Client: Which surface of my target, a bacterial anti-sigma factor antagonist, does the binder cover?

Target: MLEGGRLGRSAVISPVGEVDMHESPALRETLLAAVADRPAAVVADLAGVTFMDSSGVATLVEAMKAAKAAGVRFSLCSMSGKVRDVFELARLDKFFTLAATRREALGG

Starting minibinder, 65 residues: MPSREEIVDELLDEFPRAMRRHERAYERAERAGPLTPAERRAFRREALETFLPVFAEFARRMRRA

Computed backbone of the complex, before any changes:
């Protein structure tokens, strides 16, 4: 189940469970719609994500690129060790803004 | 000769595009009927098999740039 919302001038998207090819299209649609609204920031809060494969990672890359093109700040937060390991293995951690918590990602 | 920045941009374009092809294949298979756990694992493996060569090539190009 994907959860999304806006918190003040930012939008927070909170996917839950496993993110693979089954879940990635819905996550992508939600993230891109959030970016299209041009909030101050879009935050993908990964606290509820128990598994993510390369399709989920590619979806986050697409959102990051769309946000950059729209001038929207994009960040990830609350990444589990296993999910973070996937990002670090691919050296993708250097291309994303990462925060430990939602509060940090929102600047608060 | 491509710069390091151009190599990164190419990766960030190619990787999602390759995954979108696998995603469409998954959607077509699911429309034909419910996927078994084994079939779902096979799609996850195929996604990984696409991911690894793309990033191996990226690493090689970055070393040469």

Consultant: It lays two helices across a largely nonpolar patch that includes target A58, V61, L92 and F95, with charged residues around the edge. Beside this lies a target loop carrying D20, M21 and H22. Every structure and change in binding here is predicted, not measured. Each step mutates the incumbent, the best design so far, and is compared with it.

Client: Suppose P16→I were present. Would the binder become poorer?

Consultant: Yes, it is predicted to be poorer. In helix 1, isoleucine keeps proline's contacts with target V61 and E62 and reaches K65, but binder F51 loses target A90. That loss may outweigh the gain. The starting design stays.

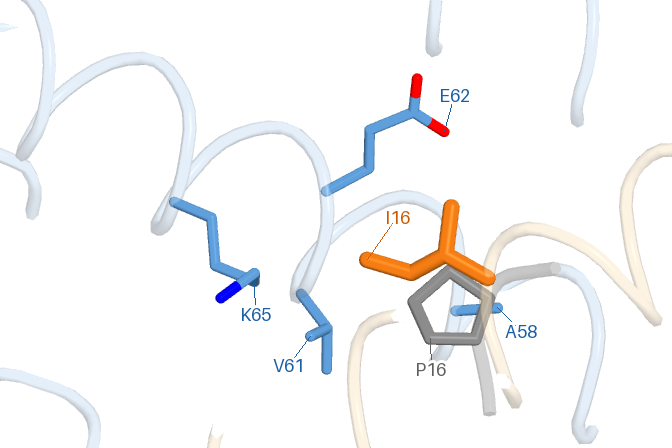
P16→I beside target V61, E62 and K65, with the old side chain gray, the new one orange and target residues blue. Only one of the repeated predictions is pictured each time, with dashes for its possible hydrogen bonds; the discussion ignores those that don't recur across predictions.

Client: If you tried F55→L, what would you anticipate?

Consultant: A decline in predicted binding. The smaller leucine in helix 2 still meets target A90 and L92, perhaps less snugly, and binder F51 again slips off target A90.

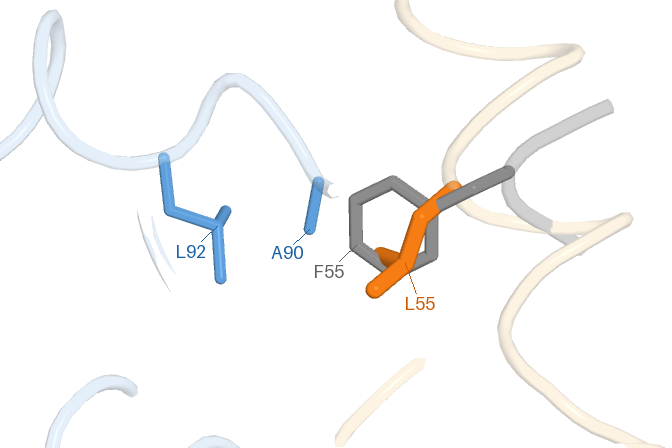
F55→L beside target A90 and L92.

Client: Should a variant with Y26→R, E30→P and R40→E bind worse than the incumbent?

Consultant: Yes, far worse by prediction, with no reliable placement on the target. Binder Y26 rests on target M21 and H22, E30 hydrogen-bonds to that histidine, and R40 pairs with target D20. Proline could disrupt helix 1 and glutamate could repel the aspartate, but their effects cannot be separated.

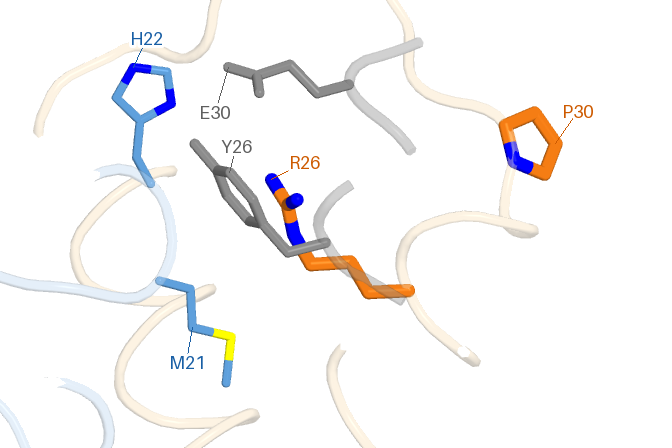
Y26→R and E30→P near target M21 and H22, with the variant laid onto the earlier pose.

Client: Would it bind better or worse after Y26→W alone?

Consultant: Worse, the prediction suggests. Tryptophan covers the same target M21 and H22 as tyrosine, so the contacts leave the decline unexplained.

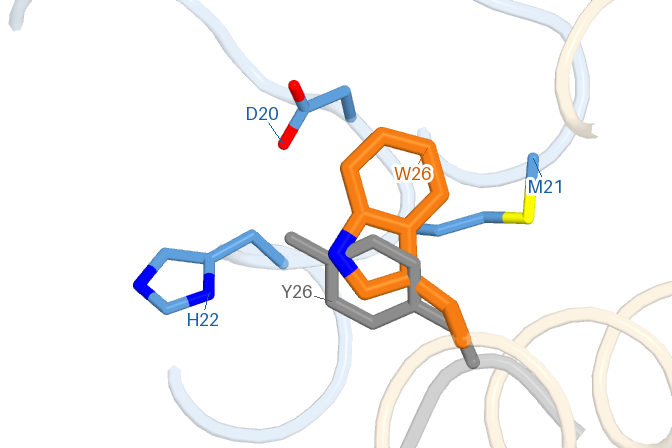
Y26→W beside target D20, M21 and H22.

Client: Do F15→L and F51→E make it stick better?

Consultant: No, predicted binding is much worse, and the pose is uncertain. Binder F15 lies against target S54, V57, A58 and V61, and binder F51 against target S54 and A90. Burying a charge there could be costly, though the pair does not isolate that.

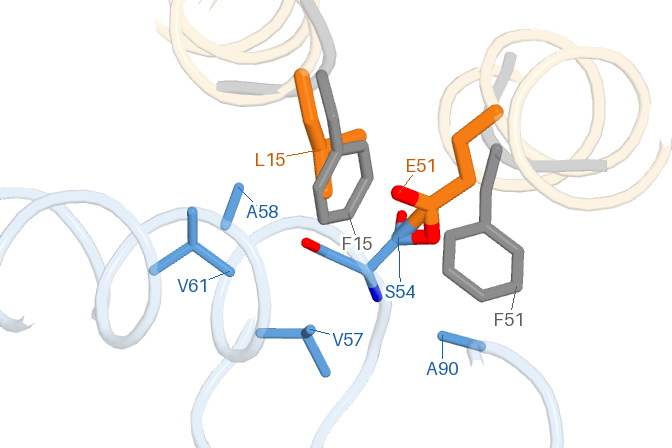
F15→L and F51→E near target S54, V57, A58, V61 and A90.

Client: What does L12→F do to affinity?

Consultant: It raises the predicted affinity. In helix 1, leucine packs against target V61 and makes a backbone hydrogen bond to K65. Phenylalanine keeps both and adds packing with target M64, K65, L92 and F95, probably filling nonpolar space that leucine leaves open. This becomes the incumbent.

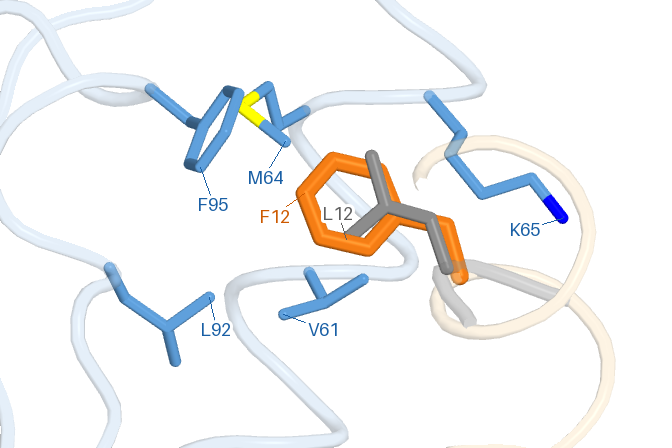
L12→F among target V61, M64, K65, L92 and F95.

Client: Suppose we add L11→W, P16→I, A47→G and F51→M. Is the binder poorer?

Consultant: No, it is predicted to be better, and all four carry forward. Binder W11 reaches target L92, where leucine had no stable contact, and I16 adds target K65. In helix 2, G47 only grazes the target and M51 has no lasting partner. The tryptophan's new packing may help, but credit belongs to the group, especially as P16→I alone hurt the starting design.

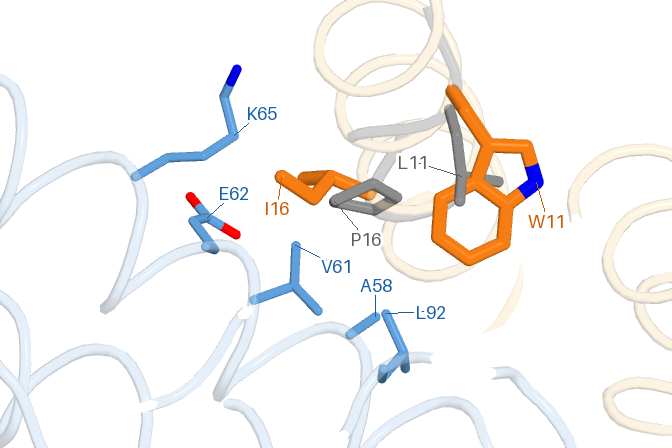
P16→I and L11→W near target V61, E62, K65 and L92.

Client: What would you anticipate from D13→Q, F15→M, R20→W and F58→W?

Consultant: A steep predicted decline, without a trustworthy pose. The mutations remove the charges that pair binder D13 with target K65 and binder R20 with target E62, while altering two aromatic residues. Losing those salt bridges may contribute.

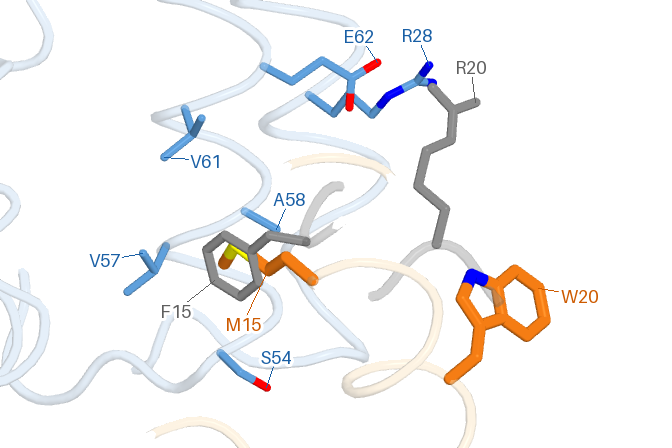
F15→M and R20→W near target R28, A58, V61 and E62.

Client: Should Y26→D, E30→N, M62→E and R63→L bind worse than the incumbent?

Consultant: Yes, far worse in the prediction, which finds no convincing arrangement. Binder M62 and R63 have no regular target partners, so suspicion falls on losing the ring over target M21 and H22 and altering the hydrogen bond to H22. That remains an inference.

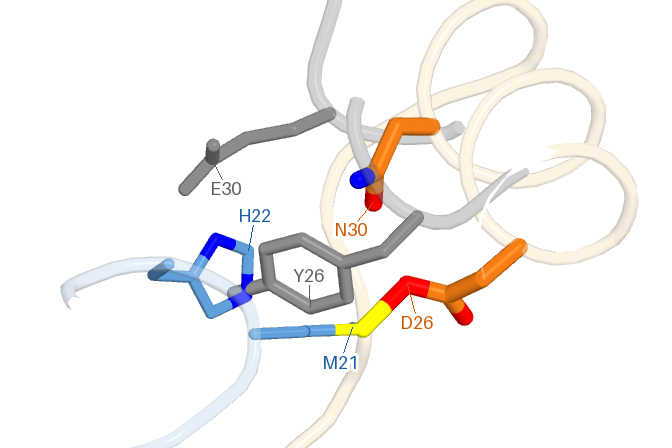
Y26→D and E30→N near target M21 and H22.

Client: Better or worse after M19→H and E23→L?

Consultant: Much worse, as modelled. In helix 1, histidine keeps methionine's contacts with target S55 and A58 but loses S54. Leucine gains target M21 but cannot replace glutamate's salt bridge to target R28. That acid may also ease repulsion between binder R20 and target R28, which now stop packing together.

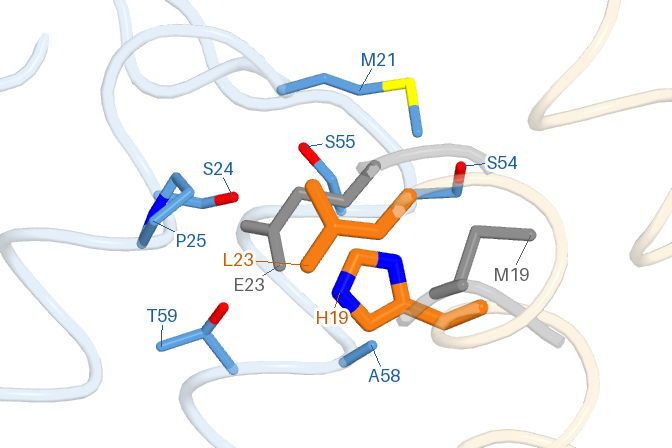
E23→L and M19→H near target M21, P25, S54, S55 and A58.

Client: Do D13→S, F15→L and R20→L make it stick better?

Consultant: No, predicted binding falls sharply and no dependable pose emerges. Again the charges facing target K65 and E62 are removed together, which hints that they matter, though binder position 15 changes too.

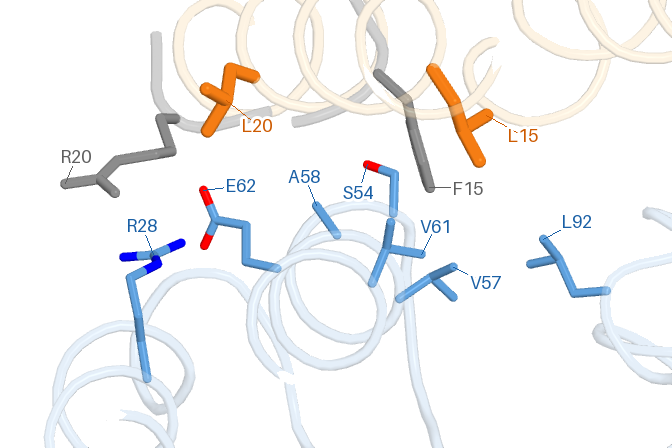
F15→L and R20→L near target R28, A58, V61 and E62.

Client: What do F12→L, F15→Y, H22→F and V54→I do to affinity?

Consultant: Nothing meaningful: predicted affinity holds steady, so the incumbent stays. Binder L12 gives up target M64, L92 and F95, while Y15 adds a hydrogen bond to the backbone of target S54. Binder F22 still meets target M21, and I54 makes no steady contact. Gains and losses may cancel.

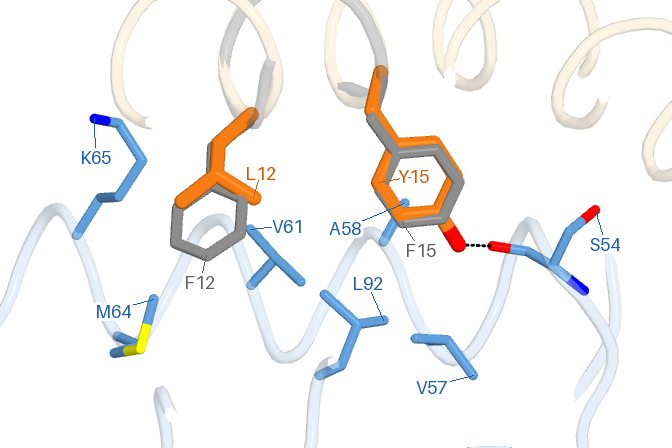
F15→Y and F12→L near target S54, V61, M64 and L92.

Client: Suppose I16→L, F55→L and R63→K were present. A poorer binder?

Consultant: Yes, predicted to be far poorer. Binder L16 adds target A58, L55 keeps target A90, and K63 stays out of contact. Elsewhere, binder M19 loses target S55 and F43 loses target M21, while M51 gains contacts. The helices may sit differently, but this hardly explains so large a drop.

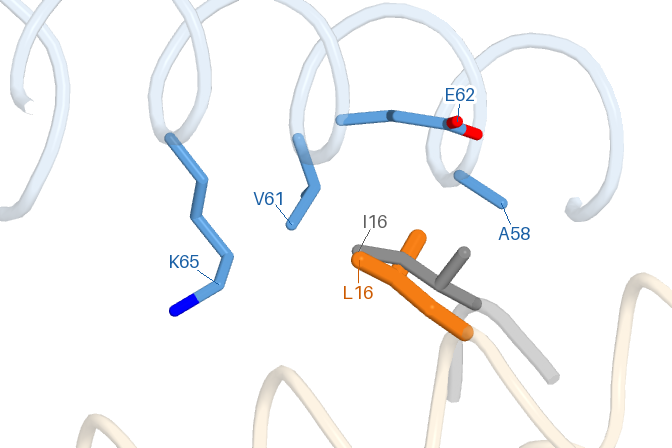
I16→L beside target A58, V61, E62 and K65.

Client: If you tried I16→H, Y26→V and R44→K, what would you expect?

Consultant: A large predicted decline, with the binder's position unresolved. Binder R44, in helix 2, bridges target E18 and D20, and lysine may span two acids less well. Valine also removes the ring over target M21, and histidine brings polarity beside target V61, so blame is undecided.

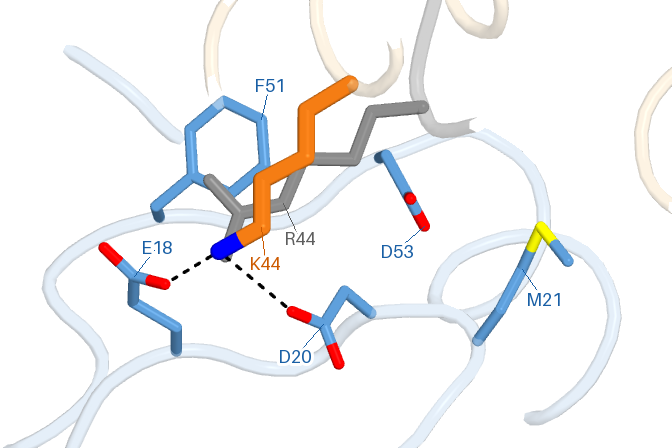
R44→K near target E18, D20, F51 and D53.

Client: Should F15→I, E30→K and R63→A bind worse than the incumbent?

Consultant: Yes, worse is the prediction. Binder I15 keeps target A58 and gains L92 but leaves S54, V57 and V61. Binder K30 only brushes target H22, losing the hydrogen bond, and A63 has no partner. Either that lost bond or isoleucine's branched shape could be responsible.

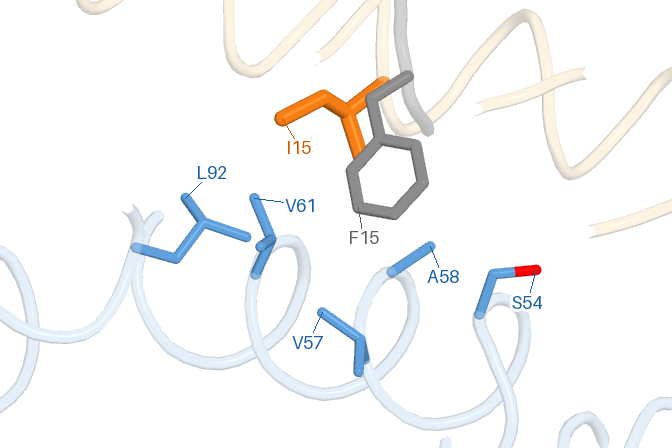
F15→I near target S54, V57, A58, V61 and L92.

Client: Better or worse after F15→L by itself?

Consultant: Better, by prediction, and it becomes the incumbent. Leucine retains only target A58, yet binder W11 gains target F95, and binder G47 and M51 engage target S54. A smaller side chain may let its neighbors settle closer. The earlier poor results with F15→L may therefore reflect its companion mutations or a different background.

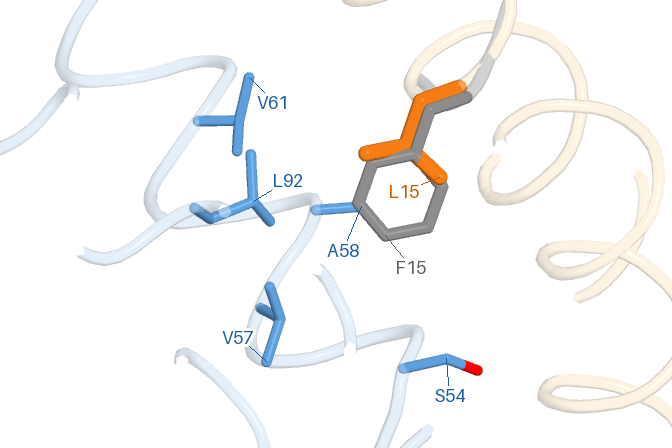
F15→L near target S54, V57, A58, V61 and L92.

Client: Do L48→R, V54→L and F55→L make it stick better?

Consultant: Yes, predicted binding improves, and all three are kept. In helix 2, L55 touches target A90 and R91, where phenylalanine now reaches only R91. Binder R48 skims target S54 and L89, and L54 has no stable contact. F55→L appeared in two poorer variants, so any benefit seems to depend on its surroundings.

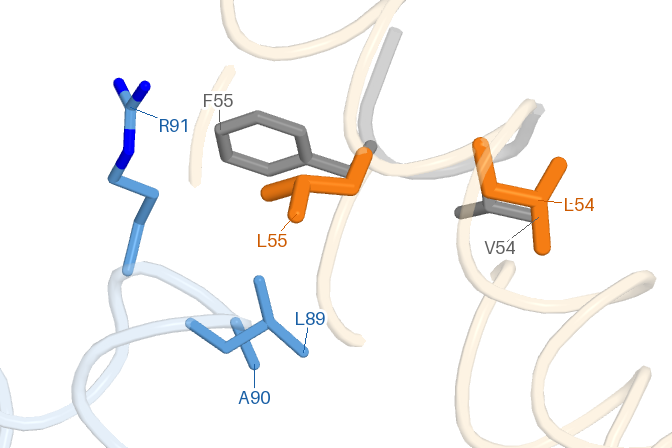
F55→L and V54→L near target L89, A90 and R91.

Client: What do P53→R and A59→Q do to affinity?

Consultant: They raise it in the prediction, and both carry forward. Binder R53 has no steady partner, and Q59, like alanine, merely grazes target R91. However, binder L52 gains target L89, and W11 packs against target F95. Removing a proline may regularize helix 2, though neither mutation is isolated.

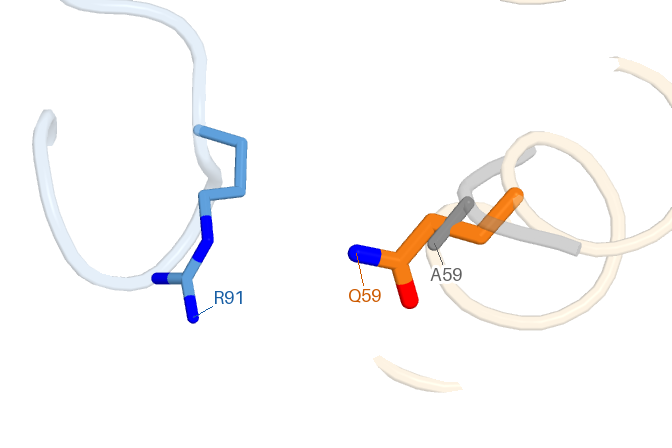
A59→Q near target R91.

Client: Suppose I16→N and M51→S were present. Would the binder be poorer?

Consultant: Yes, far poorer as computed, and its pose shifts. Binder N16 leaves target V61 and scarcely meets E62. Binder S51 trades target S54 and A90 for a hydrogen bond to D53, while W11 and F12 both lose target F95. Small polar side chains probably cannot replace the nonpolar packing. The incumbent stays.

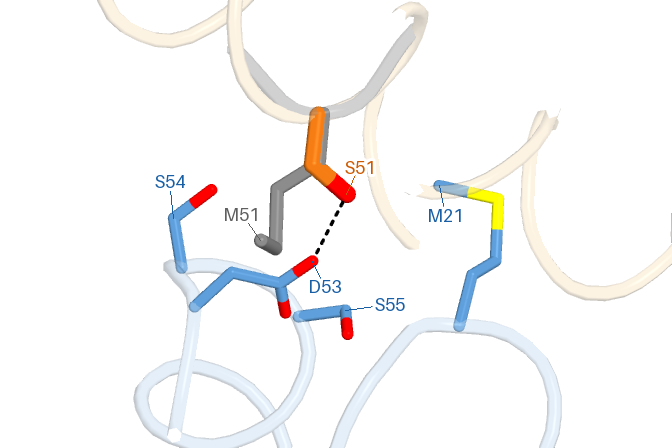
M51→S near target M21, D53, S54 and S55, with the old binder laid onto the new pose.

Client: Which design is best overall?

Consultant: The one carrying L11→W, L12→F, F15→L, P16→I, A47→G, L48→R, F51→M, P53→R, V54→L, F55→L and A59→Q. It is predicted to bind far better than the start, with a confidently modelled interface.

Final sequence: MPSREEIVDEWFDELIRAMRRHERAYERAERAGPLTPAERRAFRREGRETMLRLLAEFQRRMRRA

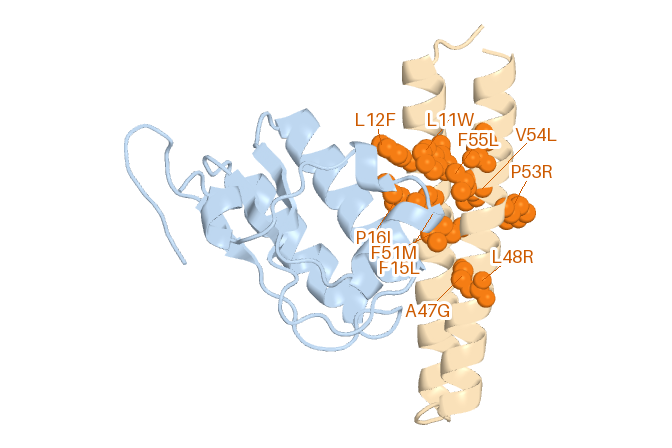
The final complex, with the target pale blue, the binder pale orange and side chains that differ from the start as orange spheres.

Client: What does this target want from a binder?

Consultant: The predictions favor a nonpolar center with matched charges around it. The clearest single gains are phenylalanine at binder position 12, against target V61, M64, L92 and F95, and leucine at 15, over target A58. Binder W11, I16, M19, M51 and L55 extend that packing, although their support comes from combined mutations.

At the edge, the favored designs keep binder D13 with target K65, R20 with target E62, E23 with target R28, and R40 and R44 with the acidic loop around target D20. They also keep binder Y26 over target M21 and H22, with E30 hydrogen-bonding to the histidine.

The predictions disfavor variants that remove those charge pairs, replace binder Y26, or put polar residues at binder positions 16, 19 or 51. Size has to suit the site: a larger side chain helps at 12, while a smaller one helps at 15.